# Shaping a helical minibinder against a DUF4871 protein

An isoleucine in a surface loop, set between a glutamate and a leucine, is the landmark of this site on a DUF4871 domain-containing protein from Bacillales. All structures and outcomes here come from computational prediction, and real binding may differ.

Target sequence: MKFWLPLFGVLLLLAACADDKKEAWQESEFFESGSFRMLGIKDKVGFIYDREILPFTANQPNKYMWHFWGDEDVLKGDIKVTAAFEEEPEQKIEILYDKIGFLSAHNGADYHIPSIMELPQVGMWKLEVYLDDKIFDTIYVEVM

Starting minibinder: GALEEFYEYYGINPELFRKVVNMLEKTGLSEELKERVLRFMLQFVDDDDDDEDEKEEIEQFLEFILRRLKERQ

That isoleucine is target Ile53. Its loop also carries Asp50, Glu52 and Leu54, while the target's strands contribute Phe36, Ile48, Lys63 and Met65. The 73-residue binder meets this surface mainly through helices 3 and 4. Each design mutates the best binder so far, the incumbent, and is compared with it. Mutations carry forward only when a design replaces the incumbent.

## 1. Arg36Glu, Leu42Arg, Phe44Leu

All three sit in helix 3. Arg36 forms salt bridges with target Asp50 and Glu52, Leu42 touches target Phe36, and Phe44 lies against target Lys63 and Met65. The modelled interface deteriorates sharply, leaving no reliable placement. An acid facing the acidic loop and a charge facing an aromatic ring are both plausible causes.

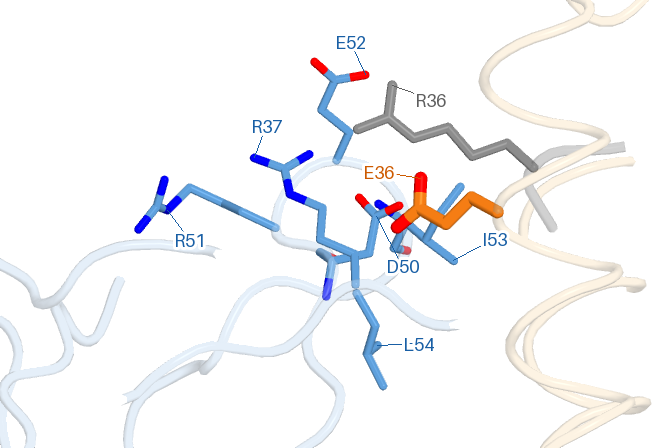
Arg36Glu laid onto the earlier pose, with the old side chain gray, the new one orange and target residues, including Asp50 and Glu52, blue. The close-ups each come from a single predicted structure, whose polar contacts are dashed; the text counts only contacts that most of the models share.

## 2. Leu33Val, Phe44Trp, Phe64Tyr

Leu33 grazes target Ile53, Phe44 covers target Lys63 and Met65, and Phe64 in helix 4 rests on target Leu54. This design underperforms badly in silico. Its pose is uncertain, so crowding by the enlarged aromatics is only a guess.

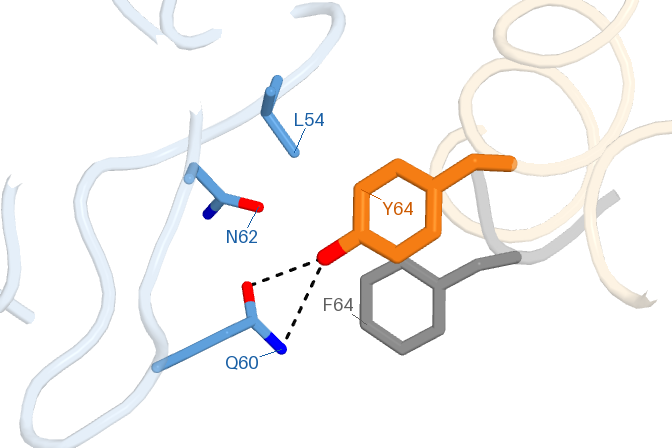
Phe64Tyr with target Leu54, Gln60 and Asn62.

## 3. Tyr10Leu, Arg36Asn, Leu42Asp

Tyr10 in helix 1 has no stable target contact, whereas Arg36 pairs with the target's loop acids and Leu42 meets target Phe36. The result is expected to be a much weaker binder, with no settled pose. Asparagine cannot form the salt bridges, and aspartate is probably a poor partner for the aromatic ring.

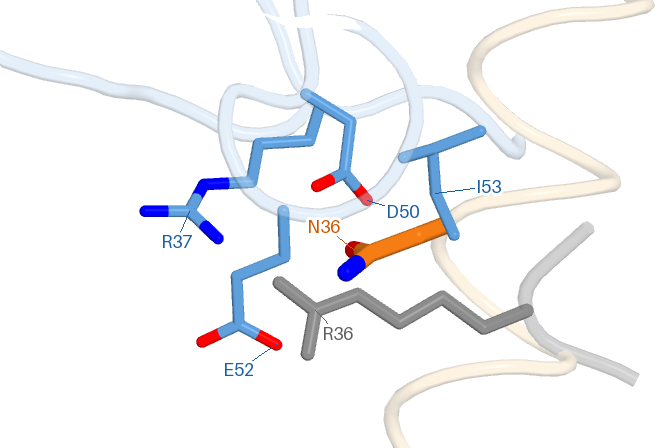
Arg36Asn laid onto the earlier pose, beside target Arg37, Asp50, Glu52 and Ile53.

## 4. Phe40Tyr, Gln43Trp, Phe64Asn

Phe40 sits against target Asp50, Ile53 and Leu54, Gln43 against target Phe36, Ile48 and Met65, and Phe64 against target Leu54. In silico, the design falls far below the incumbent and cannot be placed with confidence. Added bulk on helix 3 may prevent seating, while asparagine takes hydrophobic surface from helix 4.

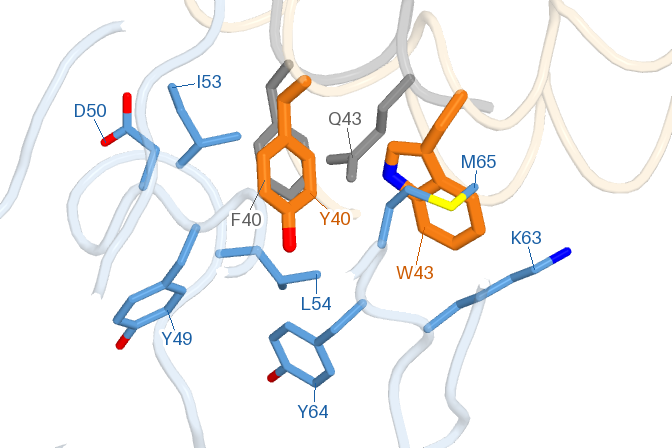
Phe40Tyr and Gln43Trp with target residues including Asp50, Ile53, Leu54 and Met65.

## 5. Arg39His, Phe40Trp, Phe44Gln

Along helix 3, Arg39 brushes target Ser35 and Phe36, Phe40 covers the target's Ile53 loop, and Phe44 meets target Lys63 and Met65. The modelled interface deteriorates. His39 hydrogen-bonds to the target Ser35 backbone and Trp40 keeps target Ile53 and Leu54, but Gln44 hardly reaches target Lys63. Binder Leu42 and Gln43 both lose target Phe36, suggesting that new polar contacts do not repay lost hydrophobic packing.

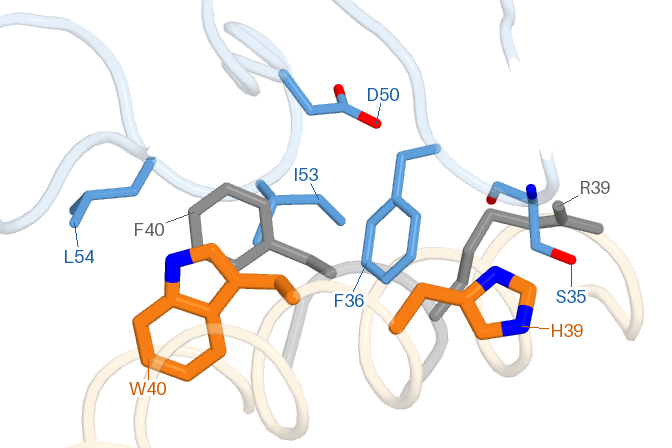
Phe40Trp and Arg39His with target Ser35, Phe36, Asp50, Ile53 and Leu54.

## 6. Val37Met, Arg39Asn, Gln43Leu

Val37 touches target Ile53, Arg39 skims target Ser35 and Phe36, and Gln43 nestles among target Phe36, Ile48 and Met65. A much weaker binder is predicted, without a dependable pose. Leucine looks reasonable for that nonpolar patch, but there are no trustworthy contacts to show which mutation does the damage.

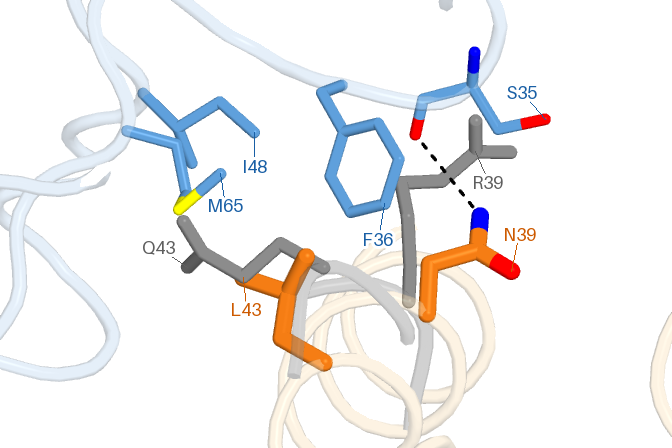
Gln43Leu and Arg39Asn with target Ser35, Phe36, Ile48 and Met65.

## 7. Leu33Arg, Phe44Leu, Phe64Ile

Leu33 lies at the fringe of target Ile53, Phe44 contacts target Lys63 and Met65, and Phe64 contacts target Leu54. The design underperforms in silico. Leu44 keeps target Lys63, adding a backbone hydrogen bond, but both it and Gln43 miss target Met65. Arg33 and Ile64 make only glancing contacts. The smaller aliphatic side chains probably cannot cover what the rings do.

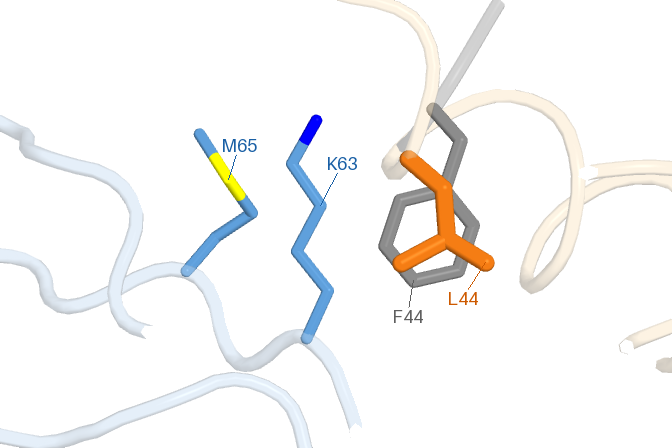
Phe44Leu with target Lys63 and Met65.

## 8. Pro14Ser, Val37Ile, Phe61Lys

Pro14 lies in a binder loop with no lasting target contact, Val37 touches target Ile53, and Phe61 in helix 4 touches target Leu54. The modelled interface improves, and this design becomes the incumbent.

Ile37 holds target Ile53, Lys61 lightly meets target Leu54 and Asn62, and binder Ile65 now reaches Leu54 too. A slightly larger branched side chain and one ring fewer may let the helices settle around the loop, though no mutation is isolated.

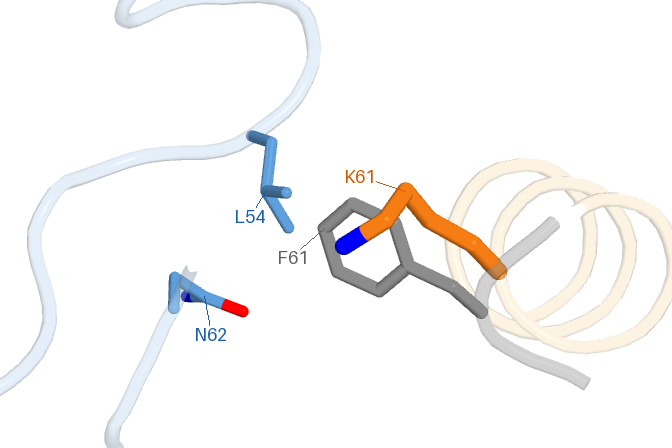
Phe61Lys with target Leu54 and Asn62.

## 9. Arg39Met, Gln43Thr, Arg72Glu

In the new incumbent, Arg39 brushes target Ser35 and Phe36, Gln43 contacts target Phe36, Ile48 and Met65, and Arg72 in helix 4 forms a salt bridge with target Glu52. Predicted binding is much weaker. Met39 leans on target Phe36, but Leu42 loses it, Thr43 falls short of target Met65, and Glu72 disengages. Although binder Arg36 picks up target Glu52, charge repulsion and thinner packing probably outweigh that.

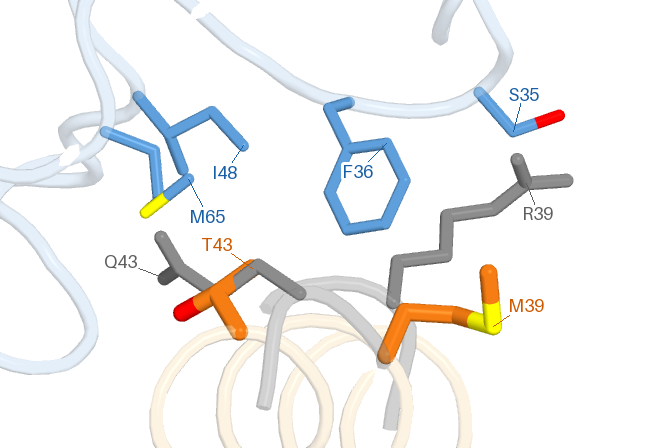
Gln43Thr and Arg39Met with target Ser35, Phe36, Ile48 and Met65.

## 10. Tyr10His, Met23Leu, Leu66Ile

Tyr10 now hydrogen-bonds to target Ser35, while Met23 in helix 2 and Leu66 in helix 4 have no consistent target partner. The design performs about the same in silico, so the incumbent stays. His10 loses the hydrogen bond, which suggests that it contributes little.

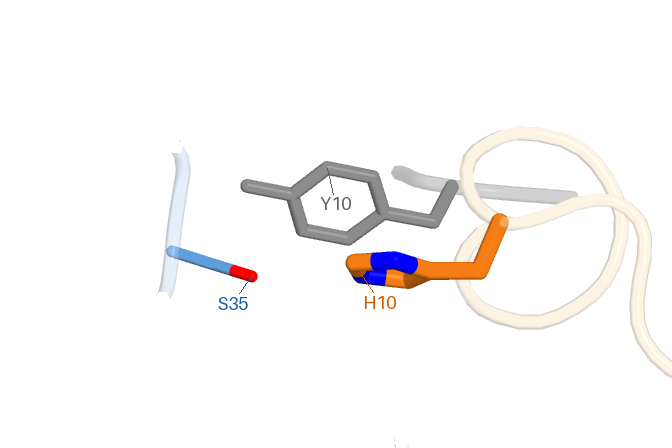
Tyr10His beside target Ser35, with the old binder laid onto the new pose.

## 11. Phe40Lys, Gln43Phe, Arg68Tyr

Phe40 contacts target Ile48, Asp50, Ile53 and Leu54, with Gln43 on the adjoining target strands. Arg68 in helix 4 hydrogen-bonds to the backbone of target Glu52 and Ile53 and rests on target Pro55. The modelled interface deteriorates severely, and no convincing pose emerges. Burying lysine among hydrophobic residues is a likely cost, as is removing arginine's hydrogen-bond donors.

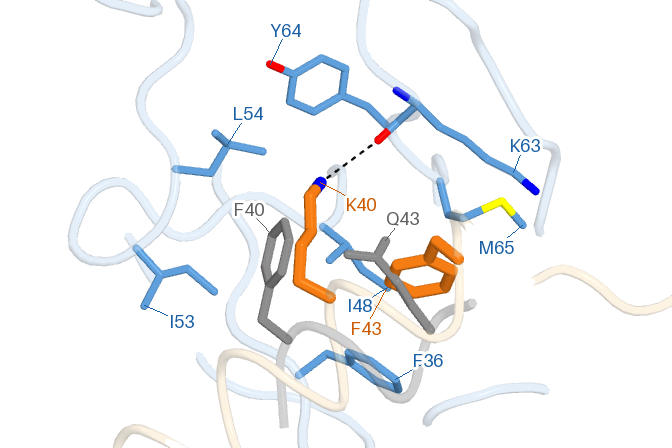
Phe40Lys and Gln43Phe with target residues including Phe36, Ile48, Ile53, Leu54 and Met65.

## 12. Arg39Phe, Phe40Ile, Arg68Met

Arg39 grazes target Ser35 and Phe36, Phe40 spans target Ile48 and the Ile53 loop, and Arg68 holds that loop's backbone. This is expected to be a weaker binder. Phe39 lies more fully against target Ser35 and Phe36, and Ile40 still reaches the loop, but Met68 lets go and Arg72 loses its salt bridge. A looser polar grip by helix 4 may explain the decline.

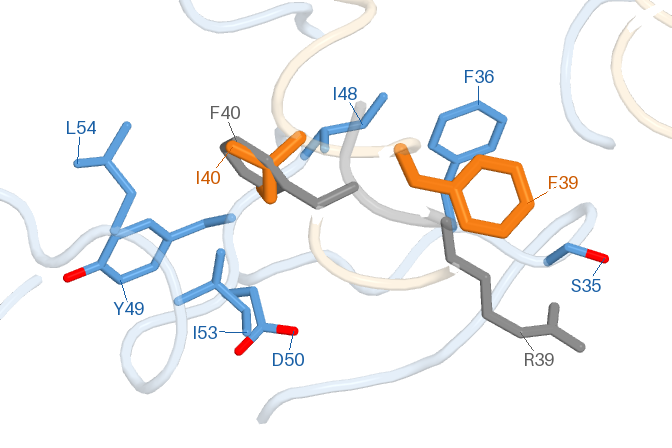
Phe40Ile and Arg39Phe with target residues including Ser35, Phe36, Ile53 and Leu54.

## 13. Tyr7Ala, Ile12Gly, Leu66Ile

Tyr7 in helix 1, Ile12 in the following loop and Leu66 in helix 4 make no persistent contact with the target. The design outperforms the incumbent in silico and replaces it. The new residues do not engage the target either, so contacts do not explain the gain. It may arise within the binder's own fold.

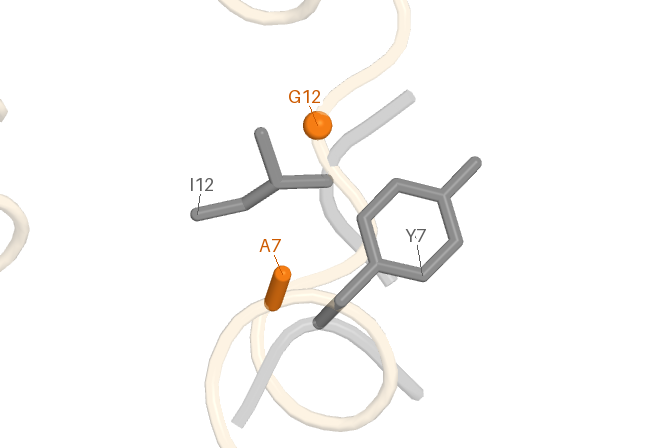
Tyr7Ala and Ile12Gly, with no target residue close enough to draw.

## 14. Arg36Lys, Lys61Ser, Arg72Tyr

In this incumbent, Arg36 pairs with target Asp50 and lies along target Glu52 and Ile53, Lys61 rests on target Leu54, and Arg72 pairs with target Glu52. The modelled interface deteriorates. Ser61 gains a hydrogen bond to target Asn62, but Lys36 only skims the loop and Tyr72 loses contact. The missing salt bridges are the likely cost, and positive charge alone seems not to reproduce the fit of Arg36.

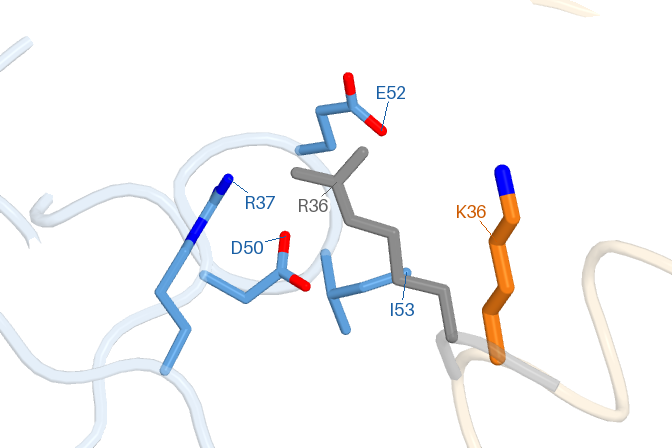
Arg36Lys with target Arg37, Asp50, Glu52 and Ile53.

## 15. Phe6Ile, Arg39Lys, Lys55Val

Phe6 in helix 1 lies against target Ser35, Arg39 brushes target Ser35 and Phe36, and Lys55 in helix 4 has no regular target partner. Weaker binding is predicted. Ile6 loses the serine, Lys39 only grazes target Phe36, and Val55 stays unengaged. Uncovering this edge of the site may be responsible.

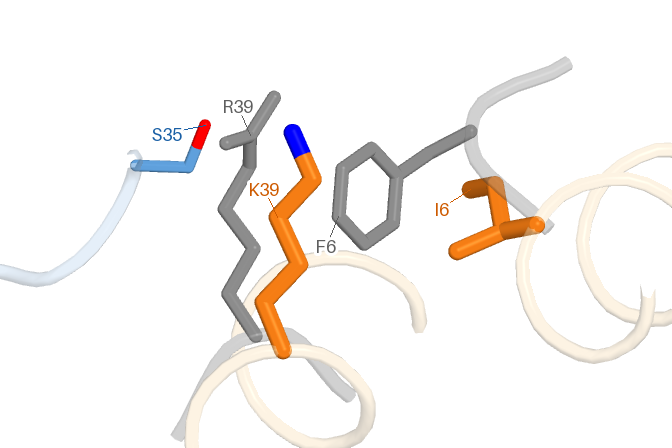
Arg39Lys and Phe6Ile with target Ser35.

## 16. Tyr9Glu, Lys19Ile, Arg39Lys

Neither Tyr9 in helix 1 nor Lys19 in helix 2 holds a target contact in the incumbent, and Arg39 touches target Ser35 and Phe36 only lightly. In silico, the design underperforms. Its contacts are essentially unchanged and offer no explanation. Arg39Lys is shared with the previous design, making it a suspect, though it is not tested alone.

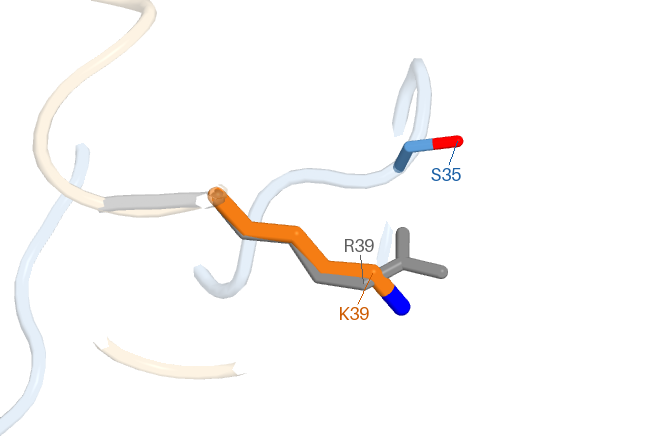
Arg39Lys with target Ser35.

## 17. Phe6Leu, Phe44Met, Asp47Arg

Phe6 meets target Ser35, Phe44 lies along target Lys63, and Asp47 sits in a binder loop without a stable target partner. The design is expected to be a far weaker binder. Leu6 loses its contact, Met44 scarcely reaches target Leu54 and Lys63, and Arg47 finds no partner. Binder Arg39 settles against target Ser35 and Phe36, but apparently cannot make up for the missing rings.

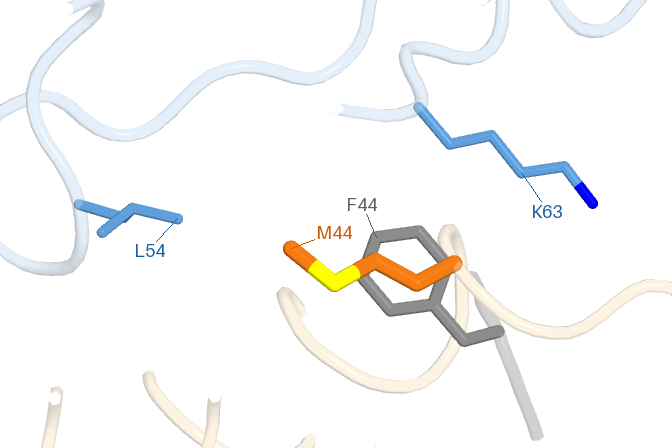
Phe44Met with target Leu54 and Lys63.

## 18. Phe6Leu, Arg36Asp, Arg68Met

Phe6 touches target Ser35, Arg36 pairs with target Asp50, and Arg68 hydrogen-bonds to the backbone of target Glu52 and Ile53. The modelled interface deteriorates greatly. Leu6 and Met68 disengage, Asp36 merely brushes target Ile53, and Lys61 slips off target Leu54. The acidic loop probably repels the aspartate, compounding the loss of both arginines.

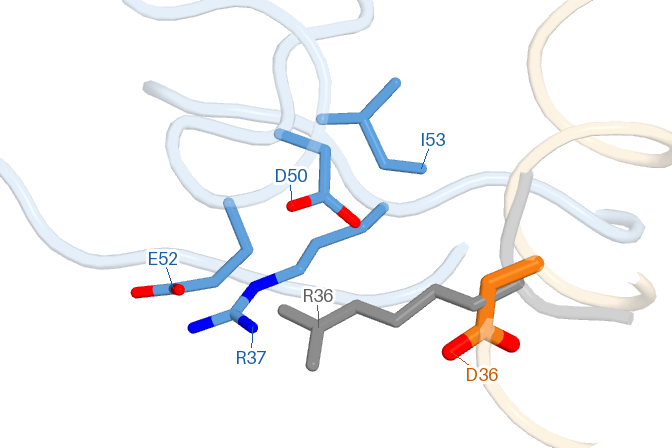
Arg36Asp with target Arg37, Asp50, Glu52 and Ile53.

## What this target wants from a binder

The best binder in silico is design 13, which carries Pro14Ser, Val37Ile and Phe61Lys from design 8 together with Tyr7Ala, Ile12Gly and Leu66Ile. It far outperforms the starting design in the predictions, and its interface is modelled with confidence.

Final sequence: GALEEFAEYYGGNSELFRKVVNMLEKTGLSEELKERILRFMLQFVDDDDDDEDEKEEIEQKLEFIIRRLKERQ

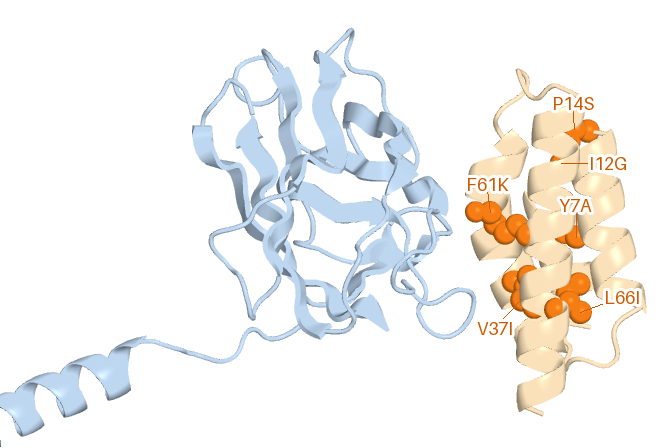
The final complex, with the target pale blue, the binder pale orange and side chains that differ from the start as orange spheres.

Because the mutations come in groups, preferences at single positions are inferences. The predictions favor a hydrophobic cradle for target Ile53 and Leu54, built from branched Ile37 and Ile65 and aromatic Phe40 and Phe64, while binder position 61 accepts lysine. Around it they favor arginines: Arg36 for target Asp50, Arg72 for target Glu52, and Arg68 for the loop backbone.

Over the target's strands, they favor nonpolar Leu42 against target Phe36, the reach of Gln43 across target Phe36, Ile48 and Met65, and the ring of Phe44 along target Lys63. Binder Phe6 and Arg39 appear worth keeping near target Ser35.

The predictions disfavor acids facing the acidic loop, charges at binder positions 40 and 42, and either larger or smaller replacements for Phe40, Phe44 and Phe64. New contacts elsewhere do not appear to compensate for disturbing this arrangement.